Q: The target is ammonia monooxygenase from Alphaproteobacteria, possibly a single domain of it.

Target sequence: MAKAKIIDGHVFIHCPGCKRRHALNIDPANGRPAWGFNGNLDRPTFEPSLLERSGHYVSGQPQPPDCWLCNRAAAEDKKNYVCGVCHSFIRDGNIEFLGDSTHELAGKKVPLPDLESAD

Starting nanobody, numbered sequentially like the target: QVQLVESGGGLVQAGGSLRLSCAASGSIFSYLDVGWYRQAPGKQRDFLAVITSGGRTVYADSVKGRFTISRDNAKNTAYLQMNSLKVEDTAVYYCAAFSNTNRRYDYWGQGTQVTVSS

In silico complex, binder last:
Amino acid sequence: MAKAKIIDGHVFIHCPGCKRRHALNIDPANGRPAWGFNGNLDRPTFEPSLLERSGHYVSGQPQPPDCWLCNRAAAEDKKNYVCGVCHSFIRDGNIEFLGDSTHELAGKKVPLPDLESAD
Amino acid sequence: QVQLVESGGGLVQAGGSLRLSCAASGSIFSYLDVGWYRQAPGKQRDFLAVITSGGRTVYADSVKGRFTISRDNAKNTAYLQMNSLKVEDTAVYYCAAFSNTNRRYDYWGQGTQVTVSS
Repeated sequence: MAKAKIIDGHVFIHCPGCKRRHALNIDPANGRPAWGFNGNLDRPTFEPSLLERSGHYVSGQPQPPDCWLCNRAAAEDKKNYVCGVCHSFIRDGNIEFLGDSTHELAGKKVPLPDLESAD
Repeated sequence: QVQLVESGGGLVQAGGSLRLSCAASGSIFSYLDVGWYRQAPGKQRDFLAVITSGGRTVYADSVKGRFTISRDNAKNTAYLQMNSLKVEDTAVYYCAAFSNTNRRYDYWGQGTQVTVSS
């Protein structure tokens, strides 16, 4: 069964670490940044890595590489703003999470689930 | 492409409530983070609230407890419920949708005016 599908210039996969889908843009039209994709829905490979922040940021501001909102919050208030990180390589239908991921699969390599069974 | 259109703005008395809507086109809206911002004349655009694609919410201190962000992915719409409005909440309100990945891009609406009278 397929581990990915293409909709509207994006490839969707189910992330077992985040327990939700990620959408990876593969259409570079209009200067949009895009992933390289091997075209294989059963054994997807993307380049480069996927870094997704489940957090609070404002695009377009010249900030340090961390979340813009986290840079604005007072130190005591940052306890109320939990920015998640999901950082992985997706190769040949497997997902390998880097250790900076903030979920339980950090540092582990697992197969991508089939999209239909993960719903 | 995602297009965003805000609605629900208008004139309201201080202490009143408004619900803003941000309607989106396209099939990827539910996978983007959505934020609300405002800009009063002569001032910088201020962050108000964000709701992530996973449903996590964050608020600016100035609106925490008064404003609530939510989304309905089946309707491709995000909302900002604004309660206990003050004259200083008068501004043009914008919604924006962002990628949350290392391949960043964003979409912005054209804005809706909110005017709070005393």

All structures here are modeled, so every effect on binding is a prediction rather than a measurement.

The first round is N102W, in the nanobody's CDR3. What happens?

A: It is predicted to impair binding, so the starting design remains the template. The binder's Asn102 hydrogen-bonds to the backbone of target Ser49 and Leu51, rests against Leu51, and pairs with it backbone to backbone. With tryptophan, no reliable pose emerges. A bulky ring is probably a poor substitute for that small amide.

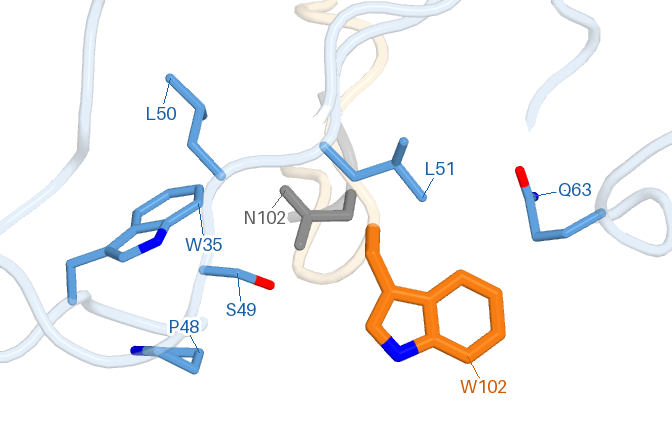
N102W near target Ser49, Leu50 and Leu51, with the old side chain gray, the new one orange and target residues blue. The close-ups each come from a single predicted structure, whose polar contacts are dashed; the text follows the consensus of the predictions, so the two can differ.

Q: What about R103P, next door?

A: The prediction is impaired binding, and the edit is dropped. The binder's Arg103 lies against target Pro33, Ala34, Trp35 and Pro48 and hydrogen-bonds to the Ala34 backbone. Proline leaves the placement uncertain, perhaps because it offers less surface and constrains the loop.

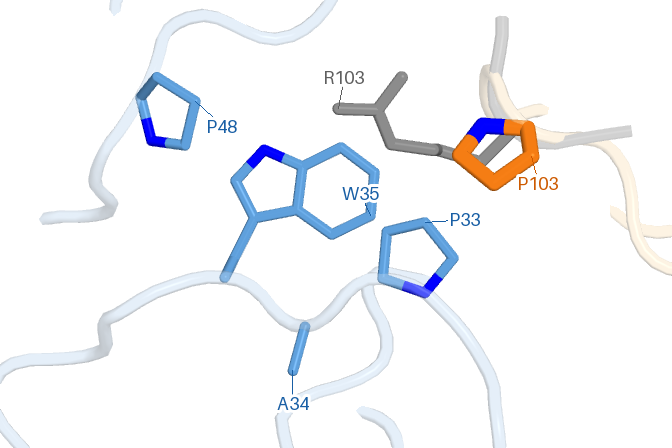
R103P with target Pro33, Ala34, Trp35 and Pro48.

Q: How does N102S fare?

A: Serine is predicted to impair binding, and Asn102 stays. No convincing complex forms. Serine can hydrogen-bond, but may be too short to reach the backbone of target Ser49 and Leu51 as asparagine does.

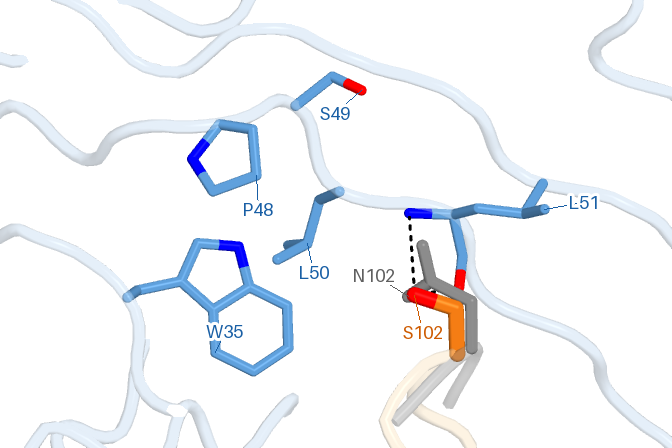
N102S beside target Ser49, Leu50 and Leu51.

Q: And D106N, further along CDR3?

A: Binding is predicted to suffer, so the template stands. The binder's Asp106 has no lasting contact with the target, yet neutralizing it leaves no dependable pose. The contacts don't explain this, though the charge might help shape the loop.

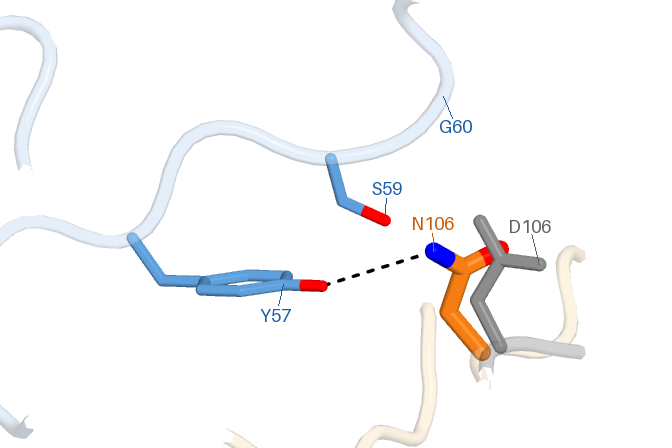
D106N with target Tyr57, Ser59 and Gly60.

Q: What does S99V do in the same loop?

A: It is predicted to impair binding and is set aside. The binder's Ser99 makes no consistent target contact, but with valine the model cannot settle on a placement. Any cause is probably indirect, such as a branched side chain disturbing CDR3.

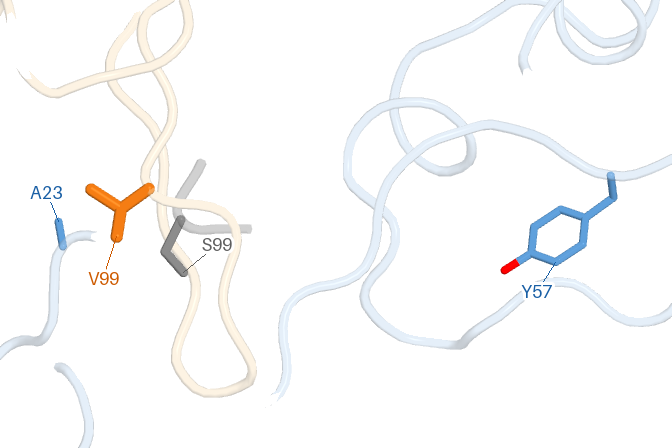
S99V with target Ala23 and Tyr57.

Q: The next round is N102H. What comes of it?

A: Impaired binding is predicted, and the template is unchanged. Asparagine's bonds to target Ser49 and Leu51 give way to an unresolved pose. Histidine has a donor and an acceptor too, but its ring may hold them at unsuitable angles.

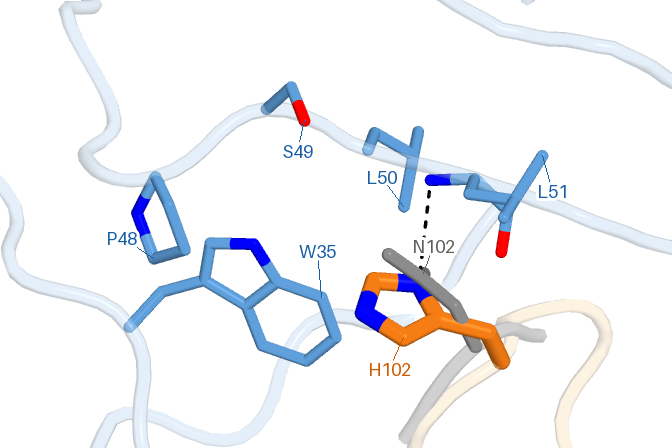
N102H near target Ser49, Leu50 and Leu51.

Q: What about D33H, in CDR1?

A: Predicted binding is about the same, and the edit isn't kept. The binder's Asp33 only grazes target Tyr57, and histidine only grazes Arg53. Trading one marginal contact for another seems to matter little.

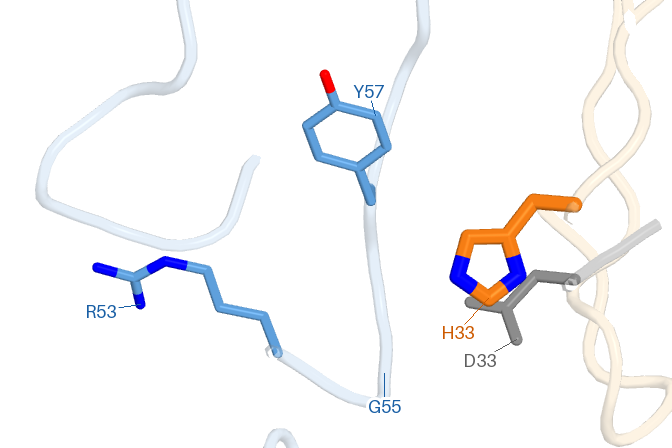
D33H with target Arg53, Gly55 and Tyr57.

Q: And G54Q, in CDR2?

A: This is predicted to improve binding and becomes the template. The binder's Gly54 has no steady contact, whereas glutamine reaches target Arg20 and lies against it. A long, uncharged polar side chain plausibly suits an arginine neighbor, and the gain appears to outweigh a lost contact between binder Val58 and target Tyr81.

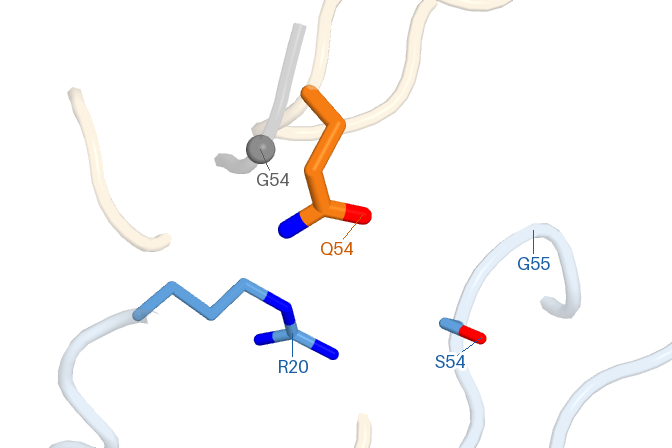
G54Q with target Arg20, Ser54 and Gly55.

Q: On that template, what does N100Y do?

A: It is predicted to impair binding severely and is discarded. The binder's Asn100, in CDR3, sits against target Glu52 and forms a backbone-to-backbone hydrogen bond with Arg53. Tyrosine yields no trustworthy pose. Such pairing needs the chains close together, which a large ring may prevent.

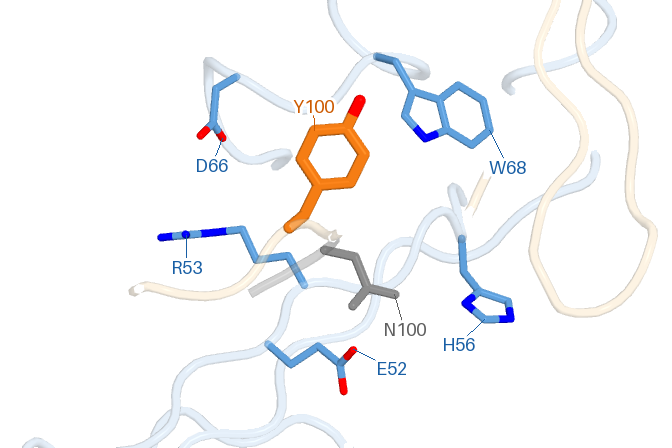
N100Y with target Glu52, Arg53, His56 and Trp68.

Q: How does Y31F, in CDR1, turn out?

A: The models predict improved binding, so it joins G54Q in the template. The binder's Tyr31 touches target Phe12 and Ala23 at this stage, and phenylalanine adds Arg21 and His22. Without the hydroxyl, the ring may settle more fully onto these strands. Binder Ile28 also gains contact with target Phe12, and binder Val50 with target Trp68.

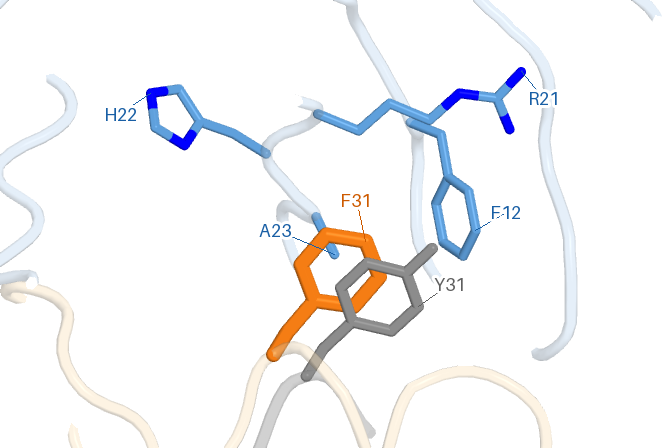
Y31F with target Phe12, Arg21, His22 and Ala23.

Q: What about I28Q in that loop?

A: Glutamine is predicted to impair binding, so Ile28 stays. The binder's isoleucine rests on target His10 and Phe12, while glutamine keeps only His10. A polar amide is probably a poorer partner for the phenyl ring.

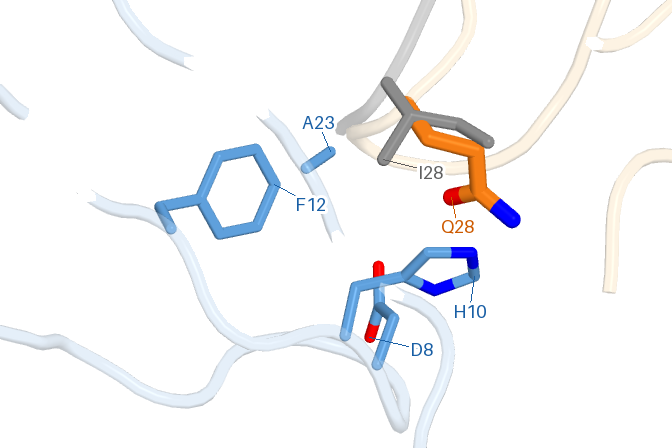
I28Q near target His10 and Phe12.

Q: And I28G?

A: A large impairment of binding is predicted, and the template holds. Glycine has no side chain to lay on target His10 and Phe12, and the pose becomes uncertain. Together with glutamine, this suggests the position needs nonpolar bulk.

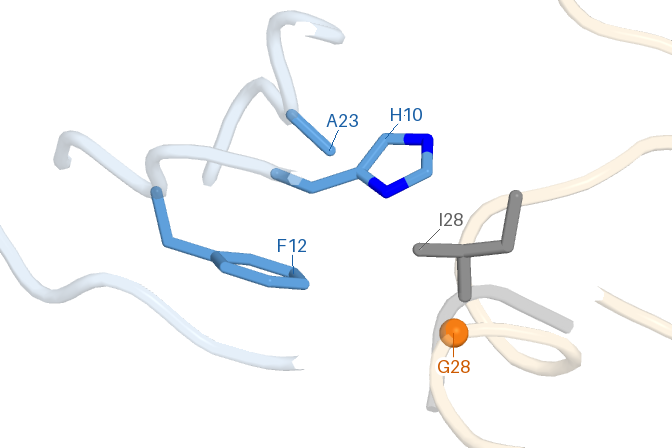
I28G with target His10, Phe12 and Ala23.

Q: What happens with F31E?

A: It is predicted to impair binding and isn't carried forward. Glutamate forms a salt bridge with target Arg21 and still touches Phe12 and Ala23, but loses His22. The charge pair apparently cannot repay the loss of a broad nonpolar ring.

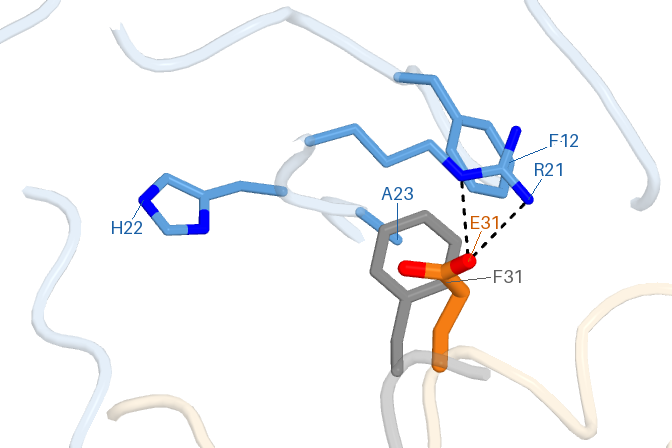
F31E with target Phe12, Arg21, His22 and Ala23.

Q: How about T101H, in CDR3?

A: Predicted binding is impaired, so threonine stays. The binder's Thr101 nestles against target Trp35, Leu50 and Glu52. Histidine loses Leu50, and neighboring binder Asn100 loses its packing with target Glu52. The larger ring may nudge the loop out of place.

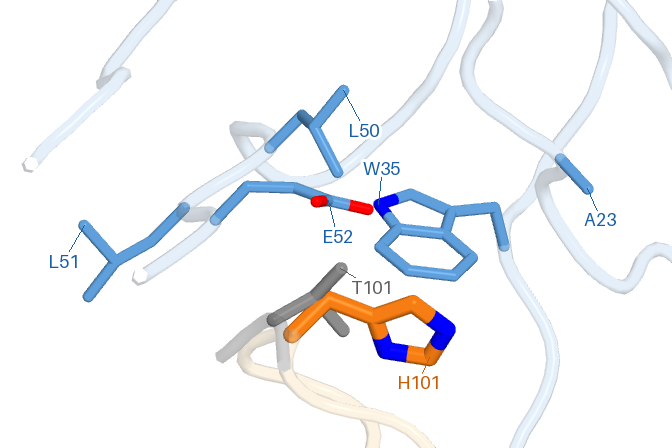
T101H with target Trp35, Leu50 and Glu52.

Q: What does N102Q give?

A: It is predicted to impair binding, and Asn102 is retained. Glutamine preserves the hydrogen bonds to target Ser49 and Leu51 and even adds contact with Leu50, so the contacts don't account for the decline. The longer side chain may hold those bonds less comfortably.

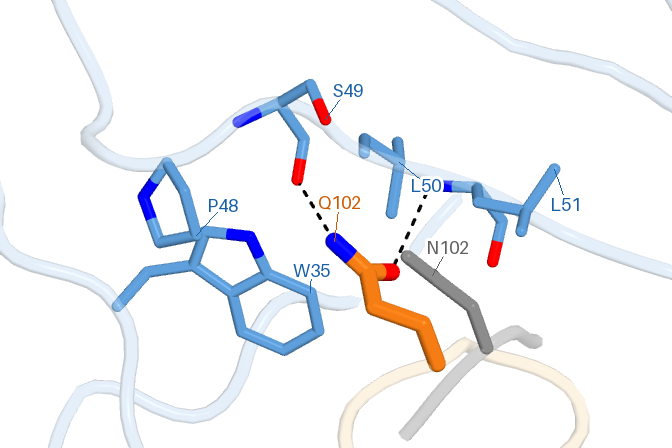
N102Q beside target Ser49, Leu50 and Leu51.

Q: And D33F?

A: This edit is predicted to impair binding and is left out. In this template the binder's Asp33 hydrogen-bonds to target Trp68, whereas phenylalanine merely brushes Arg53 and Ser54. Binder Phe31, Asn100 and Thr101 also lose their packing on target His22, Glu52 and Leu50, respectively, suggesting that the ring unsettles the wider interface.

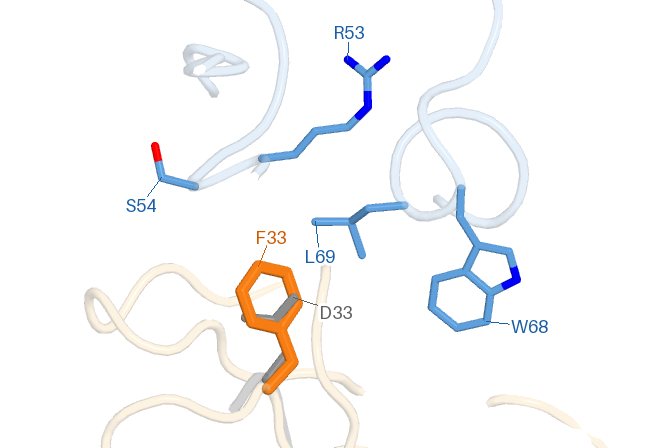
D33F with target Arg53, Ser54 and Trp68.

Q: What is the result of R103F?

A: Binding is predicted to improve, and the template now carries G54Q/Y31F/R103F. Going into this round, the binder's Arg103 lies on target Pro33, Trp35 and Pro48. Phenylalanine covers those plus Ala34, and an aromatic ring likely suits this patch of prolines and tryptophan better than a charged group. Binder Tyr105 gains hydrogen bonds to target Asn25 and the Pro33 backbone, although binder Val50 loses target Trp68 and binder Thr101 loses target Glu52.

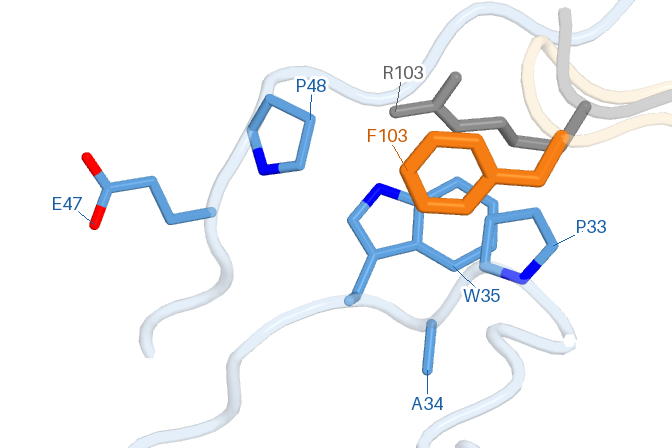
R103F with target Pro33, Ala34, Trp35 and Pro48.

Q: How does D33M do?

A: The prediction is impaired binding, so Asp33 remains. Here the binder's aspartate just skims target Tyr57, while methionine lies against Gly55, His56 and Tyr57. However, binder Tyr105 loses its hydrogen bond to target Asn25, so the added contact may come at the expense of fit elsewhere.

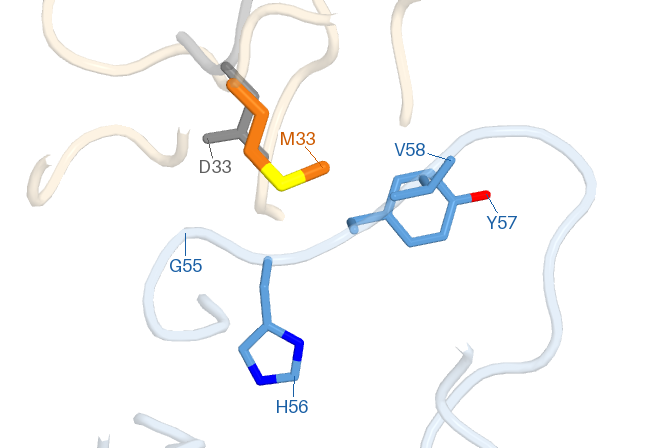
D33M with target Gly55, His56 and Tyr57.

Q: What about S27V, in CDR1?

A: It is predicted to impair binding sharply and is not kept. The binder's Ser27 lightly touches target Ile7, Asp8 and Phe12. Valine makes no stable contact, and the pose shifts: binder Ile28 leaves target His10 and binder Tyr105 leaves target Asn25, though binder Asn102 picks up target Leu50. A small polar residue may suit this edge, but such faint contacts hardly explain the size of the effect.

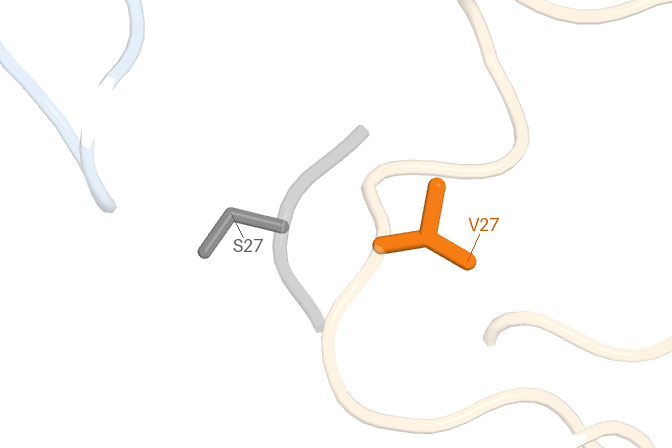
S27V, with the old binder laid onto the new pose and no target residue close enough to be drawn.

Q: Which design is best overall?

A: The one carrying Y31F/G54Q/R103F. It is predicted to bind far better than the start, with moderate confidence in the modeled interface.

Its sequence: QVQLVESGGGLVQAGGSLRLSCAASGSIFSFLDVGWYRQAPGKQRDFLAVITSQGRTVYADSVKGRFTISRDNAKNTAYLQMNSLKVEDTAVYYCAAFSNTNFRYDYWGQGTQVTVSS

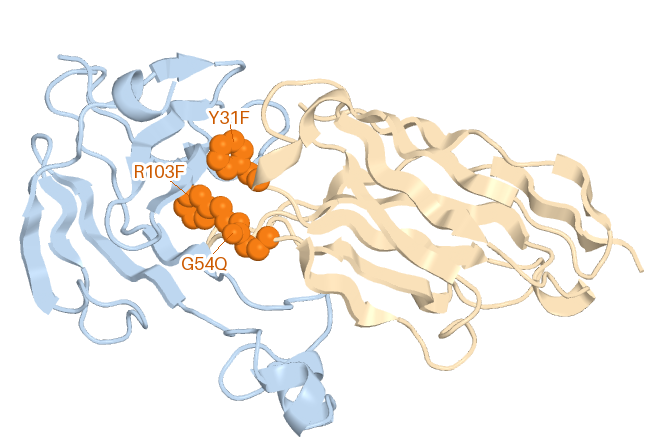
The whole final complex, with the target pale blue, the binder pale orange and side chains that differ from the start as orange spheres.

Q: What does this target want from a binder?

A: The predictions favor a CDR3 that pairs with the target's backbone around Leu51 and Arg53, using compact side chains: Asn100, Thr101 and especially Asn102, where every replacement fares worse. Beside these, they favor phenylalanine at binder position 103 over the target's Pro33, Trp35 and Pro48, with binder Tyr105 hydrogen-bonding to target Asn25 and Pro33.

In CDR1 they favor nonpolar Ile28 and Phe31, which meet on target Phe12, and in CDR2 a glutamine at 54 that reaches target Arg20. Binder Phe47 and Val58 also rest on target Trp68, though no edit tests them.

The models argue against enlarging binder positions 100 to 102, proline at 103, glutamine or glycine at 28, glutamate at 31, and large hydrophobic residues at 33. They also favor keeping Ser27, Ser99 and Asp106, which appear to matter despite making little or no contact with the target.